# Tracing a nanobody interface on a DUF5678 protein

A tryptophan on a helix, with methionines and a phenylalanine nearby, marked the binding site on this DUF5678 domain-containing protein. Every effect reported here reflects how a computer model rated a predicted complex, so neither structures nor outcomes were measured.

Target: MEKIKMPKAFWEDMKWGEEHYSELVKKYRDQWVAIVNKKVVAAGKSLRNTEIEAERKTNKNKELIPVIFVEGAPSILRC

Starting nanobody: DVQLQASGGGSVQAGGSLRLSCVASQNISSMRLMGWYRQVPGSQRERVALIGKRLIGYAGSVEGRFTISRDNAKNSIYLQMNNLKPEDSAVYYCRADLDRTYWGQGTQVTVSS

Predicted complex (target, then binder):
Amino acid sequence: MEKIKMPKAFWEDMKWGEEHYSELVKKYRDQWVAIVNKKVVAAGKSLRNTEIEAERKTNKNKELIPVIFVEGAPSILRC
Amino acid sequence: DVQLQASGGGSVQAGGSLRLSCVASQNISSMRLMGWYRQVPGSQRERVALIGKRLIGYAGSVEGRFTISRDNAKNSIYLQMNNLKPEDSAVYYCRADLDRTYWGQGTQVTVSS
């Protein structure tokens, strides 16, 4: 199966999310956020549902929309 | 809960090659996005290469020199690093997205002039 080159927009929106991570944590703690044109267009606890919502709101193919996980709470140690 | 083990770092002369490996403790075929990041002390972690189910992308500074690949049978991703430059020196971390984002511990790459 042939891979598709990531669009420049995908790469730039990922970068935006990483650069604004601390702000995203305040609003989207422990959720997936989908980012299009440097804006959060969908968020939720399910990756699949977040992708679907982002596709519906933007009319972009969900495979081409970056979705990042925003981890807000420290992991609990499990010993 | 996913553990990622990165390996393959080392010291090489400029122009040399290295191949990094990252082995996941779970099946990677279900992971939406995996990749390699790198970090120099005092700087933010920088994206190097990303690979999804159908997508592949590189930072401009490494495009043409680095190749990311995925082997679902071995639960691994790789980074083939050719024509290495001193500015490629960093700790390289692998990343995987499943129910959340997971990070490996990193492997040091040092490129001397």

Numbering runs sequentially along each chain and follows no antibody scheme. Edits always refer to the binder.

The nanobody's CDR2 loop lay along the target's N-terminal segment, with binder L50 against that tryptophan, W11. Binder Y37, R47 and R95 engaged target E18, while CDR1 reached toward target L47 and CDR3 toward target W32 and F69. This design was the first running best.

## Trial 1

The edits were R to N at position 32, K to V at 53, G to L at 57 and R to N at 100. R32, in CDR1, had touched target L47 and V67, formed a salt bridge with E51 and hydrogen-bonded to the backbone of K62 and I65. In CDR2, K53's backbone had bonded to target K3, and G57 had grazed M6 and W11. R100, in CDR3, had met target F69 and paired with E71.

The variant ranked far worse. It could not be placed reliably on the target, and no single edit could be blamed.

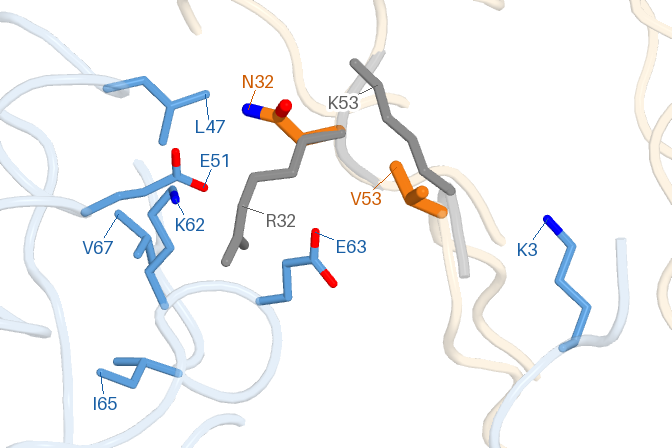
R to N at 32 and K to V at 53, overlaid on the earlier pose near target E51 and K3, with old side chains gray, new ones orange and target residues blue. These views use one predicted model apiece and draw its polar contacts as dashes; the text goes by what most predictions agree on, which may be fewer bonds.

## Trial 2

R to Y at position 32 replaced the arginine that paired with target E51. Predicted affinity increased, making this the running best.

Y32 gave up the salt bridge but kept target L47 and the backbone bond to I65. Binder L50 gained target M14 and binder W103 gained I76, while binder R95 lost its pairing with E18. Better nonpolar packing may have outweighed the lost charge pairs.

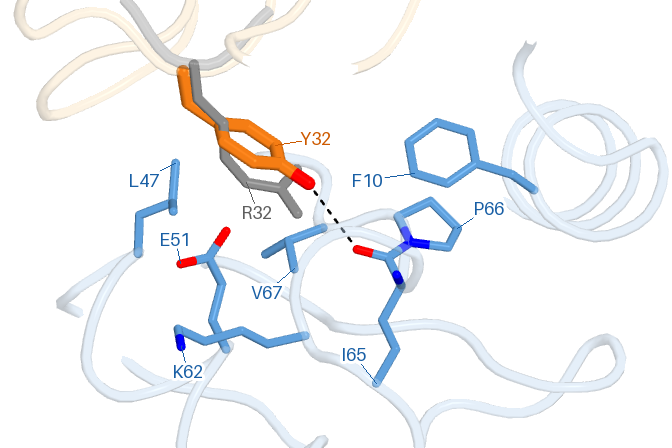
R to Y at 32, with target L47, E51 and I65.

## Trial 3

This trial combined Y to M at position 32, L to Y at 55, D to V at 97 and Y to V at 102. Y32 had rested on target L47, and L55, in CDR2, among I4, M6, F10 and L64. In CDR3, D97 had touched target W32, while Y102 had no lasting partner.

The design underperformed badly in silico, with no dependable binding mode. Tyrosine may have crowded the leucine's nonpolar niche, but that edit was not isolated.

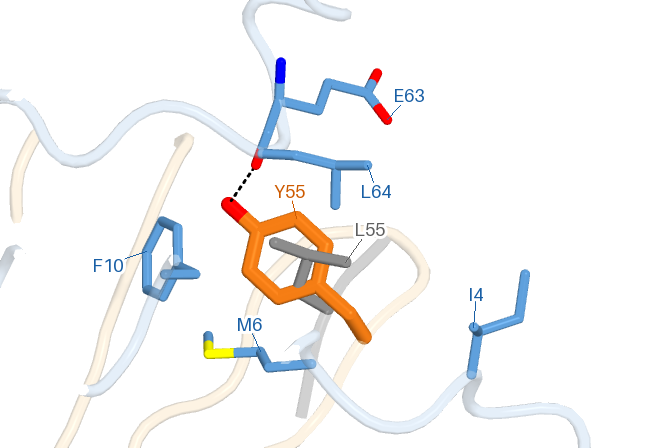
L to Y at 55, with target I4, M6, F10 and L64.

## Trial 4

D to G at position 99 altered a CDR3 residue whose backbone hydrogen-bonded to target W32. Predicted affinity decreased sharply.

G99 only skimmed target W32 and F69, and the binder's recently gained contacts with M14 and I76 vanished, although binder R95 recovered E18. Flexible glycine may have loosened a loop conformation that supported the bond.

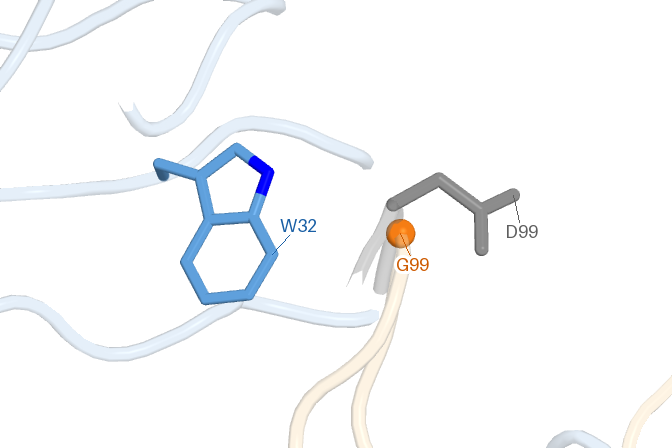
D to G at 99, beside target W32.

## Trial 5

L to F at position 50 enlarged the CDR2 side chain lying against target M6, W11 and M14. The result was expected to be a much weaker binder.

F50 touched the same residues, so its contacts did not explain the drop. The rigid ring may have fitted less comfortably than leucine.

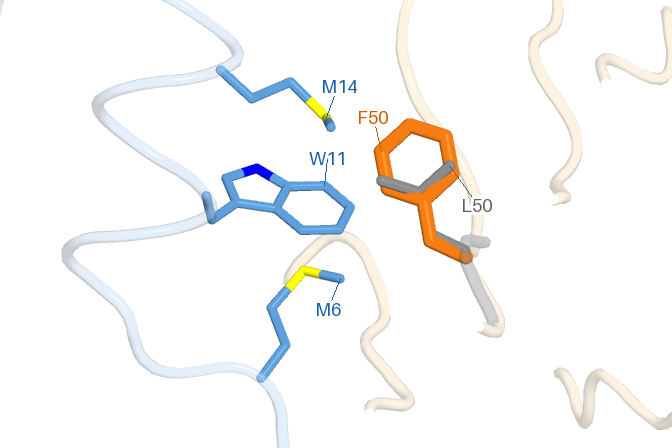
L to F at 50, with target M6, W11 and M14.

## Trial 6

Y to E at position 32 put an acid where tyrosine had met target L47 and the I65 backbone. It ranked far worse, and the complex became uncertain. Repulsion from nearby target E51, along with the lost ring, was a plausible cause.

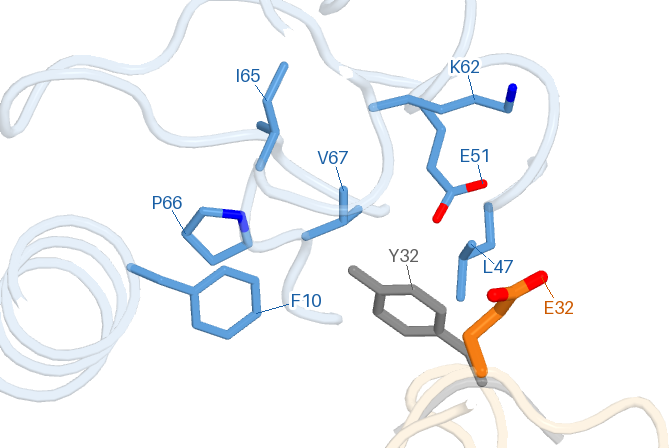
Y to E at 32, overlaid on the earlier pose near target L47 and E51.

## Trial 7

The edits were L to W at position 55, G to Q at 57, A to F at 59 and D to G at 97. L55 had nestled against target I4, M6, F10 and L64. G57 and its CDR2 neighbour A59 had brushed target W11, and D97 had touched target W32.

Predicted affinity decreased steeply, and no trustworthy arrangement emerged. The added bulk could have crowded CDR2, though the edits' effects were inseparable.

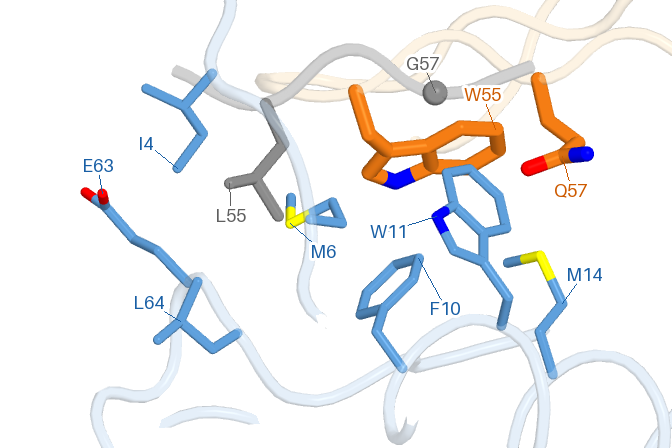
L to W at 55 and G to Q at 57, with target M6, F10 and W11.

## Trial 8

G to S at position 57 added a small side chain where glycine had grazed target M6 and W11. The variant underperformed heavily in silico and could not be positioned with confidence. This spot may have lacked room for any side chain, or needed a backbone shape that favors glycine.

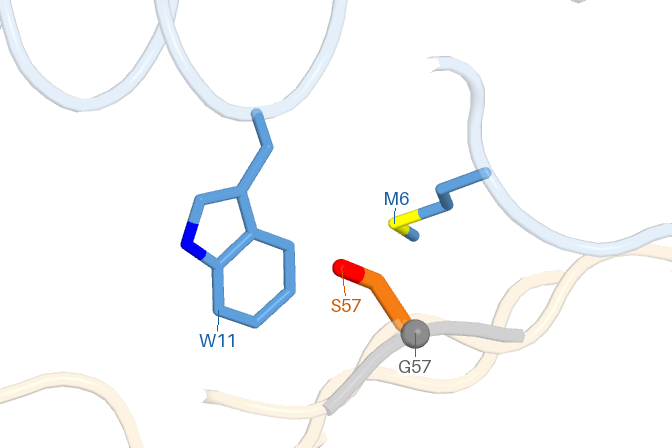
G to S at 57, overlaid on the earlier pose near target M6 and W11.

## Trial 9

L to R at position 50 brought a charge to the residue covering target M6, W11 and M14. This design was expected to be a far weaker binder, and its placement was unreliable. Burying a charge against nonpolar side chains was probably costly.

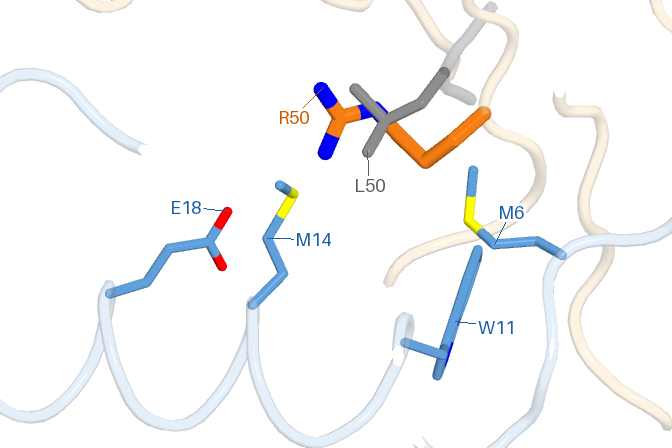
L to R at 50, with target M6, W11, M14 and E18.

## Trial 10

Y to N at position 32 and L to E at 50 accompanied D to F at 97 and D to L at 99. Y32 had contacted target L47, L50 the patch around W11, and both aspartates target W32.

The combination ranked far worse, without a convincing complex. A buried charge at 50 was again a suspect, though only one of several.

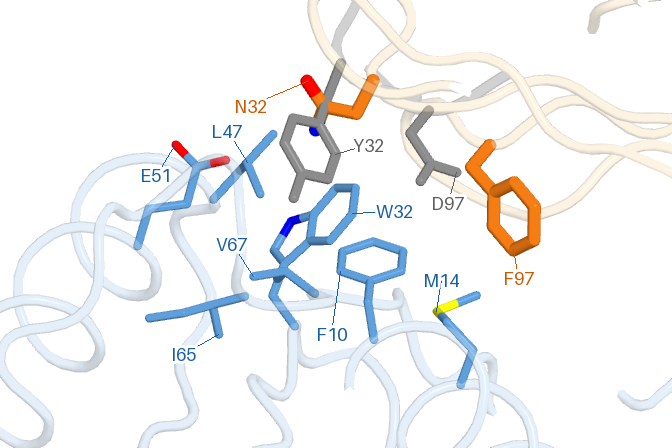
Y to N at 32 and D to F at 97, with target W32, L47 and E51.

## Trial 11

L to T at position 33 shortened a CDR1 residue that leaned on target M14. Predicted affinity decreased greatly. T33 kept no consistent target contact, probably because threonine was too short and polar to cover the methionine.

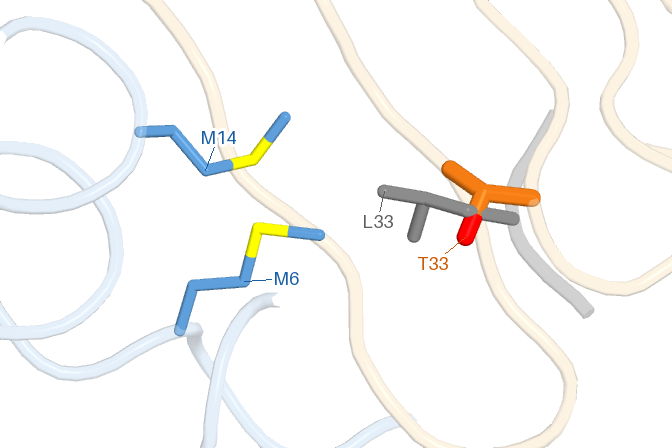
L to T at 33, with target M6 and M14.

## Trial 12

The edits were S to D at position 29, Y to R at 32, I to V at 51 and G to T at 52. S29, in CDR1, had no regular partner, and Y32 had met target L47 and I65. In CDR2, I51 had touched target K3, and G52's backbone had bonded to it.

The variant outperformed the running best in silico and replaced it.

The restored R32 now lay against target W32 and L47 and bonded to the V67 backbone. T52 kept the K3 bond and added target F10, V51 still touched K3, and D29 stayed unengaged. Binder L55 gained target P7 and binder R95 regained E18, while binder D97 lost target W32. Fuller packing around F10 may have helped, but no edit could claim the credit alone.

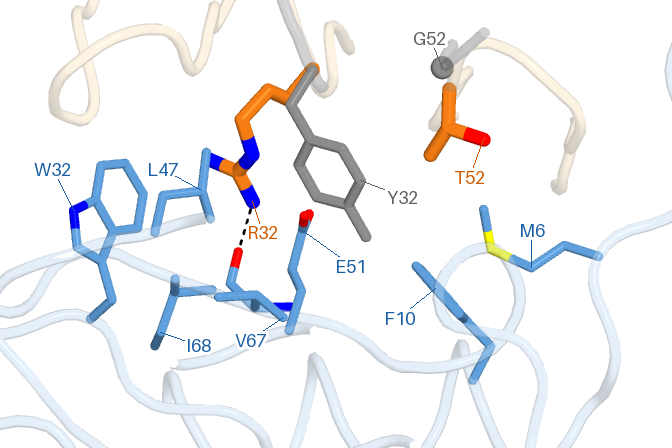
Y to R at 32 and G to T at 52, with target F10, W32, L47 and V67.

## Trial 13

R to K at position 54 changed a CDR2 residue that touched target M1, paired with target E63 and shared a backbone hydrogen bond with I4. Predicted affinity was essentially unchanged, and the running best stood.

K54 lost M1 and the salt bridge but still touched target E63 and bonded to I4, suggesting that the backbone mattered more here.

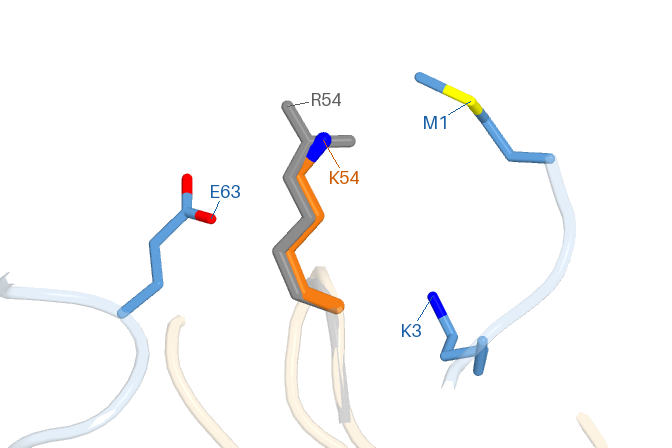
R to K at 54, with target M1, K3 and E63.

## Trial 14

Y to D at position 102 altered a CDR3 residue with no persistent target contact. The design ranked worse.

D102 made no such contact either. Binder R95 lost its salt bridge with target E18, while binder R32 gained one with E51. The effect was probably indirect, perhaps through the shape of CDR3.

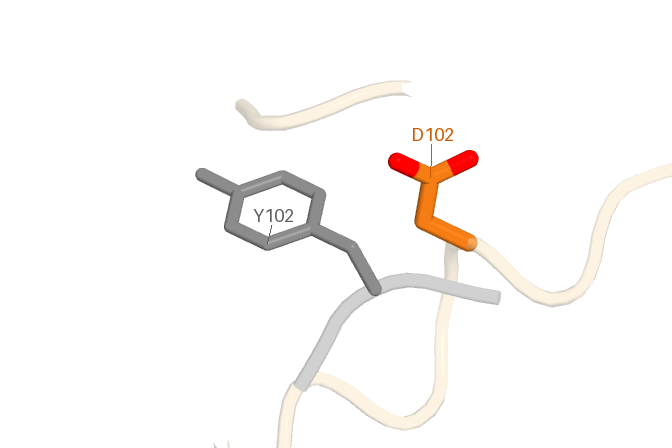
Y to D at 102, with the old binder overlaid on the new pose and no target residue close enough to draw.

## Trial 15

This trial joined V to Y at position 51, L to Q at 55, Y to D at 58 and L to I at 98. V51 had touched target K3, and L55 had sat among I4, M6, P7, F10 and L64. Y58, in CDR2, had grazed target W11, and L98, in CDR3, target W32.

A much weaker binder was expected, with no credible placement. Polar glutamine may have suited the niche at 55 poorly, though the other edits could have contributed.

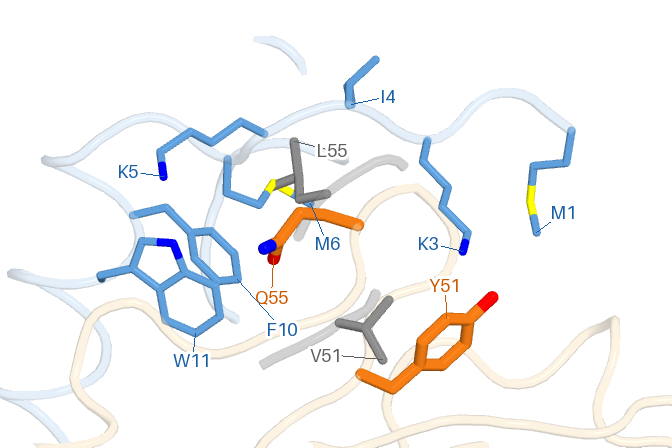
L to Q at 55 and V to Y at 51, with target K3, I4, M6 and F10.

## Trial 16

T to A at position 101 trimmed a CDR3 residue in slight contact with target E71. It ranked about level and was not kept. A101 skimmed target E71 and S75, so the threonine side chain apparently contributed little.

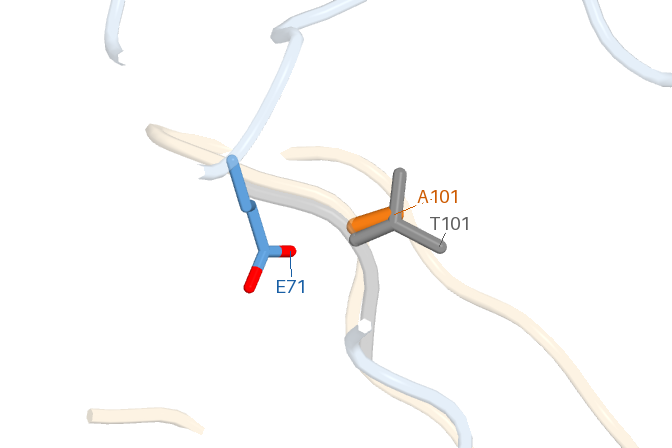
T to A at 101, beside target E71.

## Trial 17

L to V at position 55 shortened the side chain surrounded by target I4, M6, P7, F10 and L64. Predicted affinity decreased by a wide margin.

V55 retained I4 and M6 but lost P7, F10 and L64. Valine, though nonpolar, apparently lacked the reach to fill the niche.

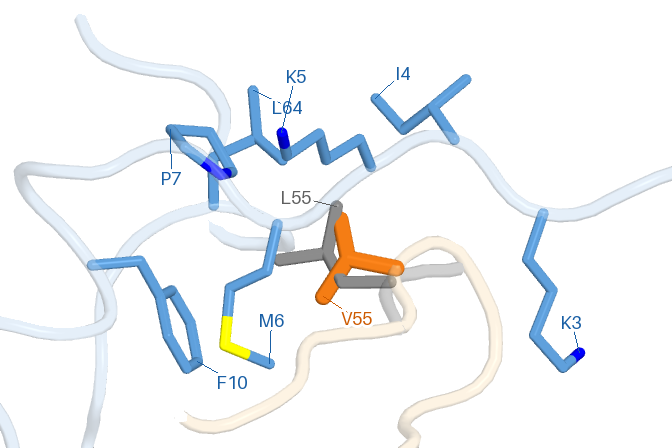
L to V at 55, with target I4, M6, P7, F10 and L64.

## Trial 18

D to G at position 99 returned, now where the aspartate only brushed target W32 and F69. The variant ranked better and became the running best.

G99 kept those light contacts, and binder T101 gained a hydrogen bond from its backbone to target E71. Unlike in trial 4, there was no bond to target W32 to lose, so the flexibility may have let CDR3 settle more favorably.

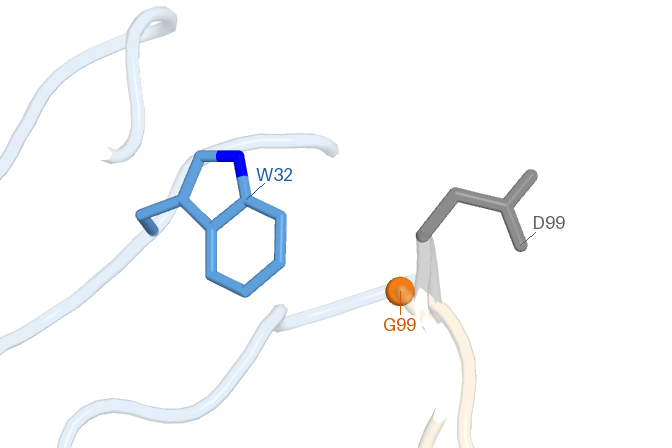
D to G at 99, beside target W32.

## Trial 19

G to I at position 57 placed a branched side chain at the glycine near target M6 and W11. It underperformed severely in silico, leaving the binding mode unresolved. As with serine, crowding or backbone strain was the likely reason.

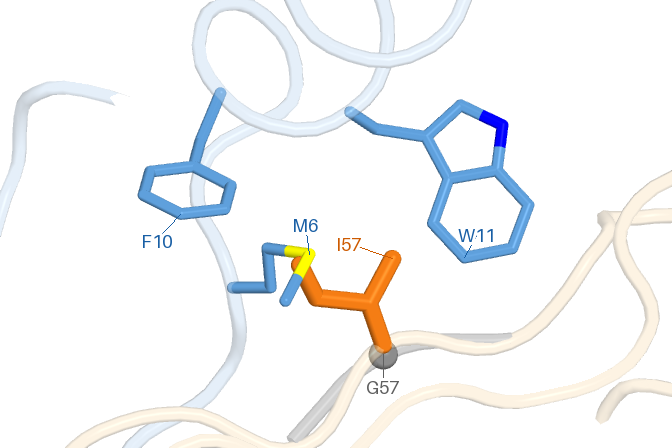
G to I at 57, overlaid on the earlier pose near target M6, F10 and W11.

## What the predictions favor

The overall best came from trial 18. It ranked far better than the start, with a confidently predicted interface, and carried S to D at 29, I to V at 51, G to T at 52 and D to G at 99.

Final nanobody: DVQLQASGGGSVQAGGSLRLSCVASQNIDSMRLMGWYRQVPGSQRERVALVTKRLIGYAGSVEGRFTISRDNAKNSIYLQMNNLKPEDSAVYYCRADLGRTYWGQGTQVTVSS

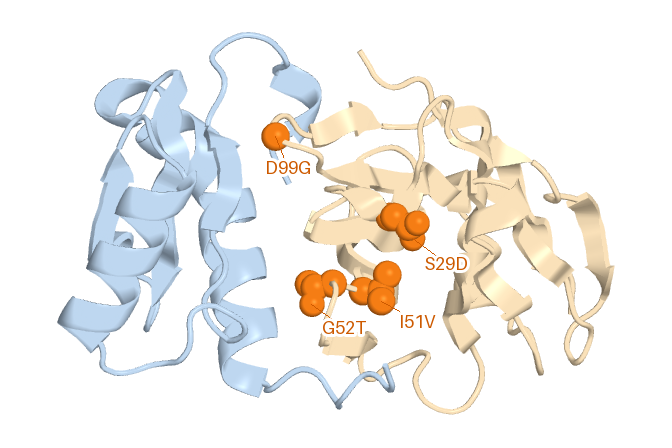
The final complex, with target pale blue, binder pale orange and side chains differing from the start as orange spheres.

The predictions favor leucines over the target's nonpolar patch: binder L33 on M14, L50 on M6, W11 and M14, and L55 among I4, M6, P7, F10 and L64. Glycine at 57 belongs with them. CDR2 backbone bonds to target K3, I4 and M6 ran alongside this core, and position 54 accepted arginine or lysine.

At the edges, the best design held target E18 with binder Y37, R47 and R95, and target E71 with binder R100 and T101, though most of these residues were never varied alone. Position 32 suited tyrosine or arginine against target L47. Glycine at 99 helped only in the design where that position had already lost its bond to target W32.

The predictions argue against an acid at 32 or 102, a short polar residue at 33, a ring or charge at 50, a shorter side chain at 55, and replacing the glycine at 57.